# Mutating a nanobody against a DUF4406 domain-containing protein

The target is a DUF4406 domain-containing protein from metagenomes.

Target sequence: MRVIYIAGKYRDTTSIDKLNNINHHTRVAYKLLLEGWAVFSPIMNTAHFDDLSQEIIMSNDLEILSRCDAIYVLNNWEDSRGAKMELAVARKLKMEIYYEENIKQAKMLKGGER

Starting nanobody, numbered sequentially: QVQLQESGGGLEQAGDSLRLSCAASGLTSSNGLMGWFRQAPGKEREFVAYISSRDGSTYYTNSVKGRFTISRDNAKNTVYLQMNSLKPEDTAVYYCARSLLNGRITGADLYFYWGQGTQVTVSS

Predicted structure:
């Protein structure tokens, strides 16, 4: 079973927008689980740790990312410093990269069943 | 939160020396790198040097090797760039940056935290 890491926006200016970002990760995680992936969502892993520094959380997330087989990039990633960093690391590691934004990306995700 | 503040920039003549400082606050890890980048007008930000937070190892871009020295004062959480034998080509805004990664990391997109920059101008 291959492991996929979800990268996308978490932090936002309002609590409602932050909640919407968390729900976005949750919906994608649910879909990827149904498609046969083992799924890691950094947001779902550390959402309740608001008192931890961004350096600690980001270092933890990058360590886990480096152990995944693929990255799934949410369509809001360009608005997120964390997601941009995760994508840059995934490219350096030559990981498989999937993007949320189109039907071709959805077809590519069926390959996770291999 | 990690904050980086550069200081020590100025106007120098070719052949002179200058020392830049980067004061860091909010560091919570002994891993990663502290680095210097520079950006000349109309050019992309380029790697200059880094020092490893973990073991103190250093790495330099070829154009500054032998002229520049990066060092760290752990007690002050400050990183220095000693710039000797300055050339007009060294004219740029110098940025302090921090990567959360270990290893040979020279790409600017792999540095997560950045300072505001300090201007260095070298006249002939």
């Amino acid at each position: 079973m291959r492991v996929i890491y979800i990268a996308g926006k978490y932090r936002d200016t309002t609590s409602i927008d932050k909640l919407n970002n968390i729900n976005h990760h949750t919906r994608v995680a649910y879909k990827l689980l149904l498609e046969g992936w083992a799924v890691f969502s950094p947001i779902m892993n550390t959402a309740h740790f608001d008192d931890l520094s961004q350096e600690i959380i980001m270092s933890n997330d990058l360590e886990i990312l480096s152990r995944c087989d693929a990255i799934y990039v949410l369509n809001n990633w360009e608005d997120s410093r964390g997601a941009k960093m995760e994508l840059a690391v995934a490219r350096k590691l030559k990981m498989e990269i999937y993007y949320e934004e189109n039907i071709k990306q959805a077809k590519m995700l069926k390959g996770g069943e291999r | 939160q990690v904050q980086l503040q550069e200081s020590g920039g100025g106007l120098e003549q070719a052949g002179d020396s200058l020392r830049l400082s980067c004061a860091a606050s909010g560091l919570t890890s002994s891993n990663g790198l502290m680095g210097w980048f520079r950006q000349a007008p109309g050019k992309e930000r380029e790697f200059v040097a880094y020092i490893s937070s973990r073991d103190g190892s250093t790495y330099y871009t070829n154009s500054v090797k032998g002229r520049f020295t990066i060092s760290r004062d752990n007690a002050k959480n400050t990183v220095y760039l000693q710039m000797n034998s300055l050339k007009p080509e060294d004219t740029a805004v110098y940025y302090c940056a921090r990567s959360l990664l270990n290893g040979r990391i020279t790409g600017a997109d792999l540095y997560f935290y950045w300072g505001q920059g300090t201007q260095v101008t070298v006249s002939s």

All structures and binding outcomes here are computed predictions, and none comes from an experiment.

## R98->S

R98, in the nanobody's CDR3, forms a salt bridge with target E55. Serine brings a predicted loss, and the mutant cannot be placed confidently on the target. A short, neutral side chain probably cannot replace the charge pairing.

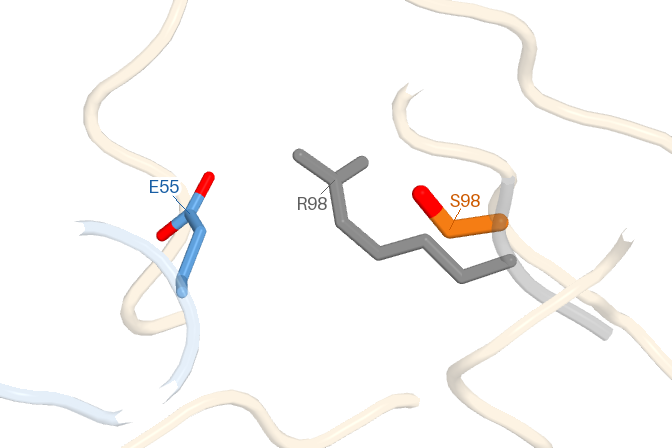
R98->S beside target E55, with the old side chain gray, the new one orange and target residues blue. Throughout, dashed lines are the polar contacts of just the one model drawn; the text follows the consensus of the predictions, so the two can differ.

## L101->W

L101 in CDR3 rests against target L62 and V89. With tryptophan, predicted affinity increases, and this mutant becomes the parent sequence. W101 keeps both contacts and reaches target S66, K92 and L93, while binder L100 gains a backbone hydrogen bond to target S59. The broad ring likely covers this helical surface more fully.

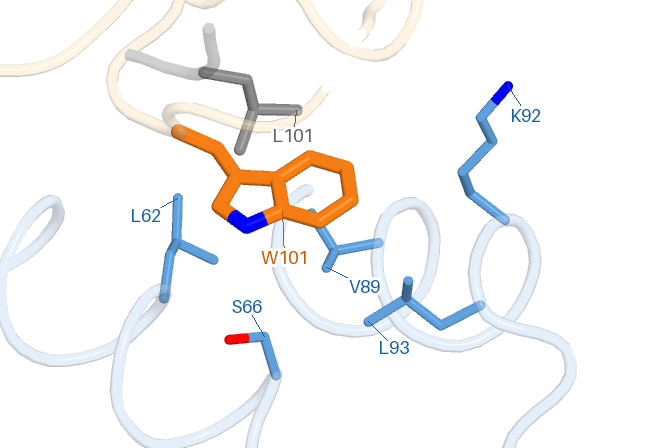
L101->W with target L62, S66, V89, K92 and L93.

## S29->F

S29 in CDR1 touches target E55 and I56, with a backbone hydrogen bond to E55. Phenylalanine leaves predicted affinity about the same, so the parent sequence stays. The ring adds contact with target S59, perhaps offset by loss of the hydrogen bond.

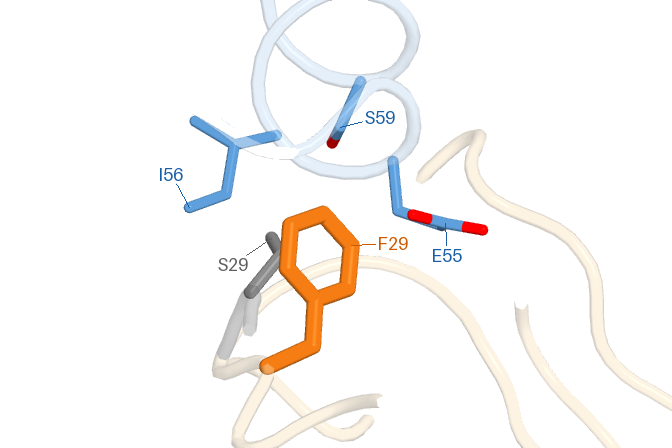
S29->F with target E55, I56 and S59.

## N102->L, R104->Y and F112->Y

In CDR3, N102 grazes target E63, R104 grazes target K92, and F112 lies against target Q54, R81 and M85. Together the mutations give a predicted loss. No reliable bound structure emerges, so contacts cannot reveal the cause.

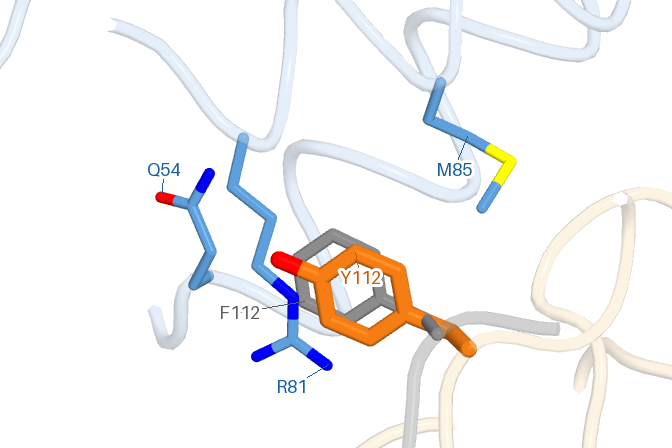
F112->Y with target Q54, R81 and M85.

## F112->Y

This mutant changes only F112, the neighbor of target Q54, R81 and M85. Predicted affinity holds steady, and the parent sequence keeps phenylalanine. Tyrosine retains R81 and M85, with a backbone hydrogen bond to R81. The extra hydroxyl seems tolerated, which points to N102->L, R104->Y or the combination as the source of the previous loss.

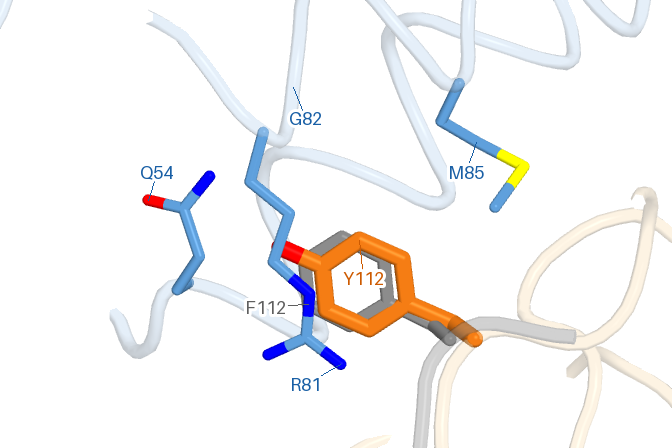
F112->Y with target Q54, R81, G82 and M85.

## T28->R, F112->W and Y113->L

T28 in CDR1 hydrogen-bonds to target S53 and E55. In CDR3, F112 meets target Q54, R81 and M85, while Y113 brushes target E55 and R81. Predicted affinity decreases for the triple mutant.

W112 adds target M58 and G82, but R28 makes no lasting contact and binder S29 loses its backbone bond to E55. Arginine may be too long for this close polar network.

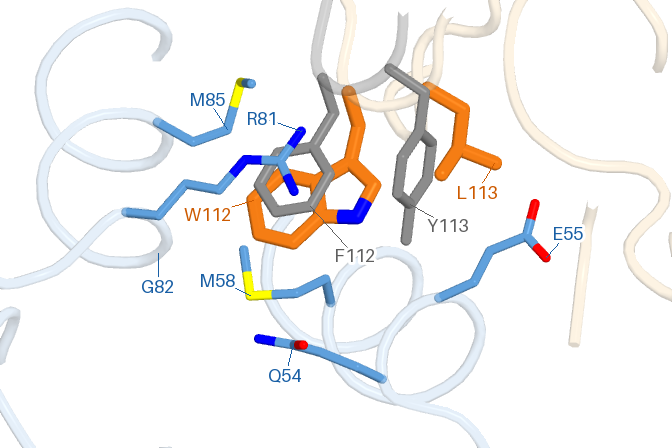
F112->W and Y113->L with target Q54, E55, M58, R81, G82 and M85.

## T28->S

Besides bonding to target S53 and E55, binder T28 packs against S53 and I56. Serine produces no appreciable predicted change and is not adopted. The hydrogen bonds survive while the packing goes, suggesting that threonine's hydroxyl matters more than its methyl group.

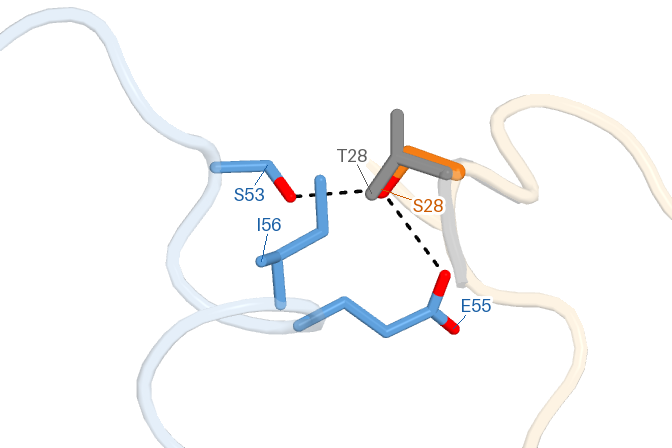
T28->S with target S53, E55 and I56.

## N31->D, L110->P and F112->H

N31 in CDR1 skims target S59. In CDR3, L110 sits against target A88, V89 and K92, and F112 against target Q54, R81 and M85. The predicted loss is large, with no dependable binding arrangement. Proline may distort the loop and histidine offers less nonpolar surface, but the three effects cannot be separated.

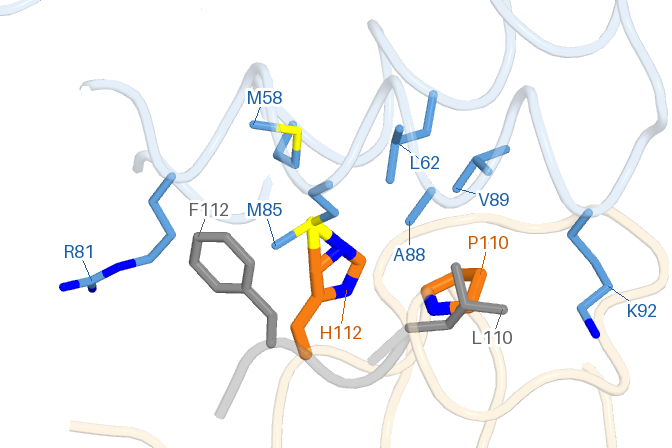
F112->H and L110->P with target M58, L62, R81, M85, A88, V89 and K92.

## F112->W

F112, lying on target Q54, R81 and M85, now becomes tryptophan with no accompanying mutation. The result is a predicted gain, and W112 joins the parent sequence. It contacts target M58, R81, G82 and M85, with a backbone hydrogen bond to R81. The larger ring probably fills this site better than phenylalanine or tyrosine. The earlier loss with W112 therefore likely arises from T28->R, Y113->L or both.

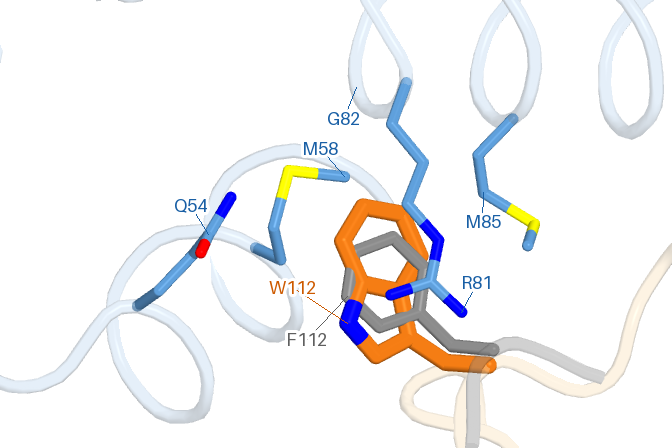
F112->W with target Q54, M58, R81, G82 and M85.

## S29->P, L110->V and Y113->S

Binder S29 has a backbone bond to target E55, L110 touches target A88, V89 and K92, and Y113 just reaches target E55 and R81. Predicted affinity decreases.

P29 and S113 make no stable contact, V110 loses K92, and binder T28 loses some of its hydrogen bonding. Proline lacks a backbone NH and may disrupt the CDR1 network. A new salt bridge from binder D109 to target K92 apparently does not compensate.

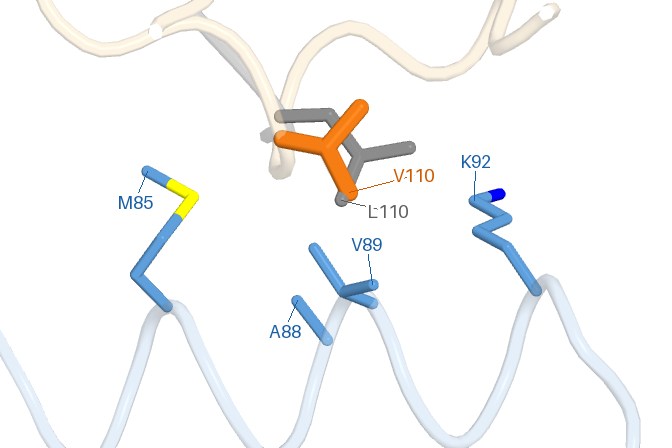
L110->V with target M85, A88, V89 and K92.

## L33->A, R104->D and D109->E

L33 in CDR1 has no persistent target contact. In CDR3, R104 lightly touches target K92, and D109 grazes target M85 and A88. A predicted gain carries all three mutations into the parent sequence.

D104 forms a salt bridge with K92, and binder W101 gains a hydrogen bond to target S66, while A33 and E109 add no contacts. Turning charge repulsion into attraction is a plausible reason, though R104->D is not tested alone.

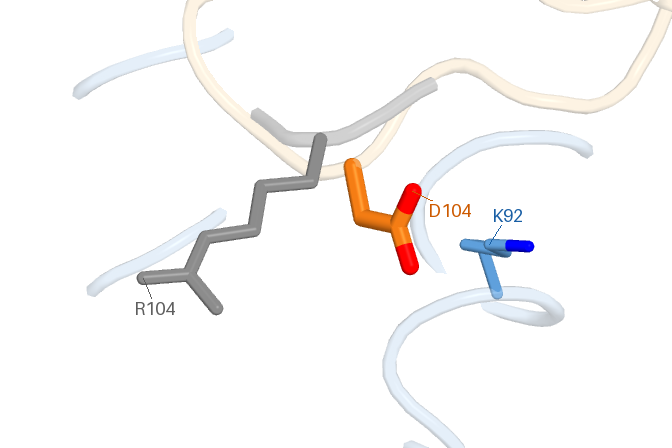
R104->D with target K92.

## D104->Q and W112->K

Binder D104 pairs with target K92, and W112 covers target M58, R81, G82 and M85. Predicted affinity decreases sharply. Q104 loses the salt bridge, and K112 only brushes R81 and M85. Both may contribute, since glutamine has no charge and lysine replaces a broad ring with a positive charge near target R81.

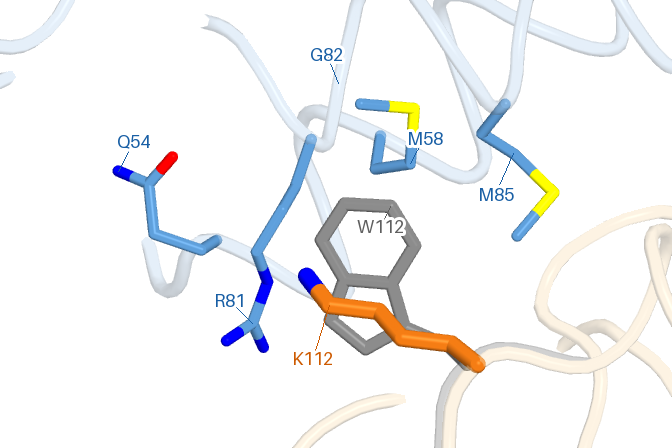
W112->K with target Q54, M58, R81, G82 and M85.

## S30->N

S30 in CDR1 makes no sustained contact with the target. Predicted affinity is essentially unchanged, and the parent sequence keeps serine. Asparagine finds no partner either, which probably explains the tolerance.

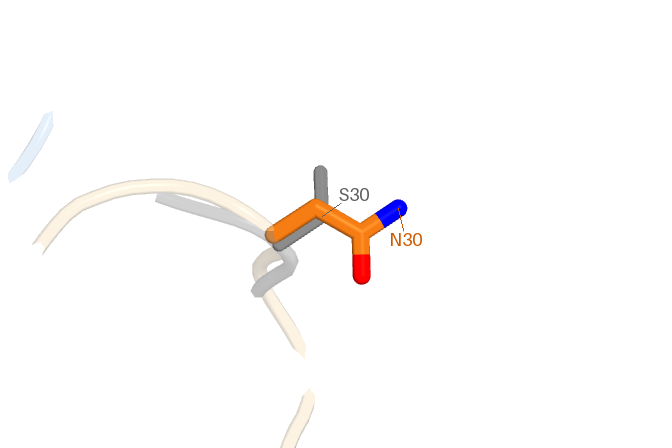
S30->N, with no target residue close enough to draw.

## L100->A and Y113->H

In CDR3, L100 leans on target E55 and M58 and has a backbone bond to target S59, while Y113 grazes E55. The pair yields a predicted loss. A100 keeps the bond but loses E55, H113 only skims target R81, and binder W112 loses target G82. Leucine's bulk may support the surrounding packing, although histidine could share the responsibility.

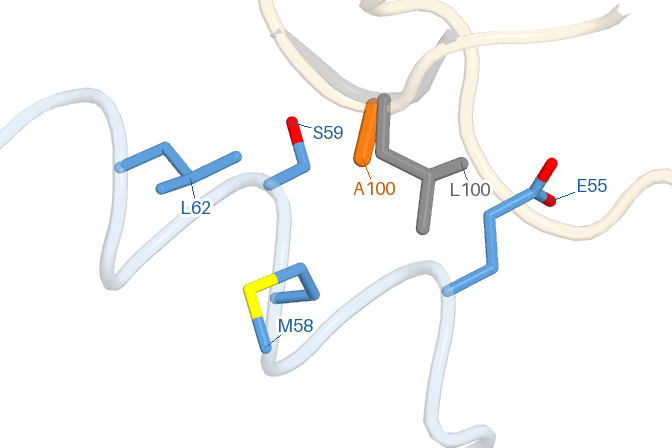
L100->A with target E55, M58, S59 and L62.

## Y111->G and W112->F

Y111 in CDR3 has marginal contact with target M85, while W112 spans target M58, R81, G82 and M85. A large predicted loss follows. F112 gives up M58 and G82, consistent with a smaller ring covering less surface. Glycine may also loosen the loop. A new salt bridge between binder R54 and target E63 does not rescue the mutant.

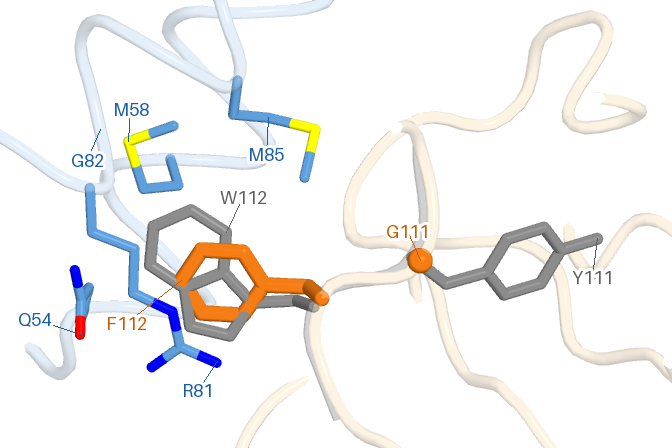
W112->F and Y111->G with target Q54, M58, R81, G82 and M85.

## I105->N and A108->E

Neither I105 nor A108, both in CDR3, touches the target consistently. Predicted affinity increases, and both mutations enter the parent sequence. The new polar residues also lack steady partners on the target, so contacts do not explain this result.

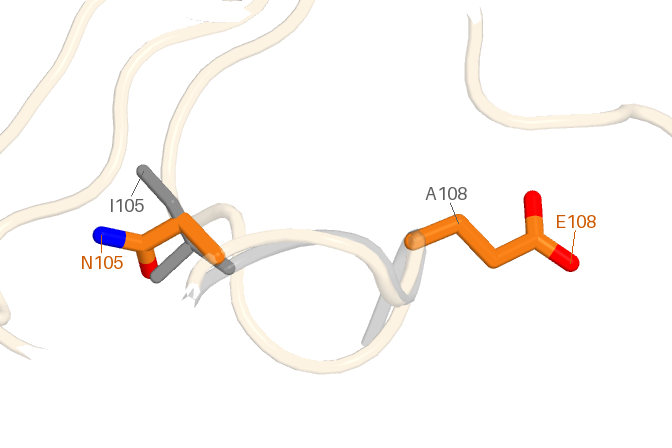
I105->N and A108->E, with no target residue close enough to draw.

## W101->L

Binder W101 lies across target L62, V89, K92 and L93 and hydrogen-bonds to target S66. Restoring leucine causes a large predicted loss, so tryptophan stays. L101 reaches only L62 and V89, and hydrogen bonds from binder L100 to target S59 and from binder T106 to target K92 disappear. The ring likely both covers the surface and positions the loop.

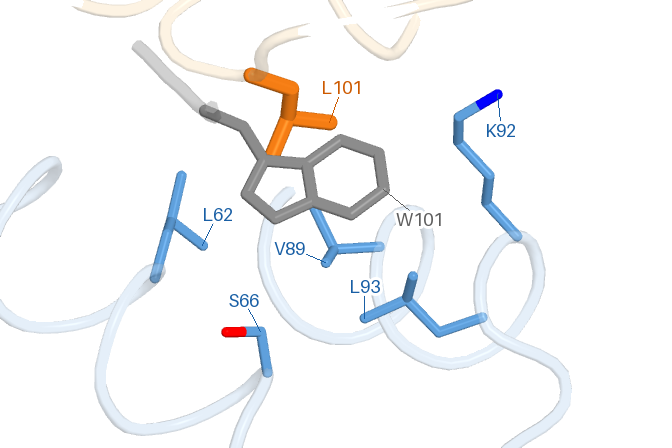
W101->L with target L62, S66, V89, K92 and L93.

## The resulting design

The best design carries L33->A, L101->W, R104->D, I105->N, A108->E, D109->E and F112->W. It shows a large predicted gain over the start, and its interface is modelled with confidence.

Final sequence: QVQLQESGGGLEQAGDSLRLSCAASGLTSSNGAMGWFRQAPGKEREFVAYISSRDGSTYYTNSVKGRFTISRDNAKNTVYLQMNSLKPEDTAVYYCARSLWNGDNTGEELYWYWGQGTQVTVSS

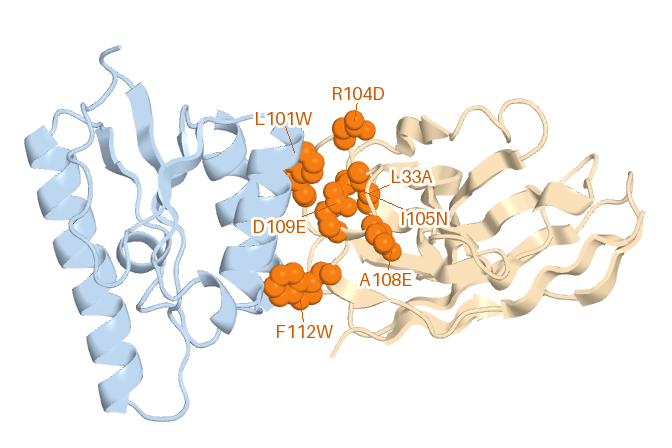
The whole final complex, with the target pale blue, the binder pale orange and side chains that differ from the start as orange spheres.

## What this target wants from a binder

The predictions favor tryptophan at binder positions 101 and 112, each supported by a single mutation. The first covers target L62, V89 and L93, and the second covers target M58, R81, G82 and M85. Leucines at 100 and 110 and an acid at 104, facing target K92, also appear favored, though that evidence comes from combined mutations.

Around target S53 and E55, the predictions favor arginine at binder position 98, a small hydroxyl side chain at 28 and an intact CDR1 hydrogen-bond network. They argue against serine at 98 and against shrinking either tryptophan. Less certainly, they disfavor proline at 29 or 110, arginine at 28 and lysine at 112.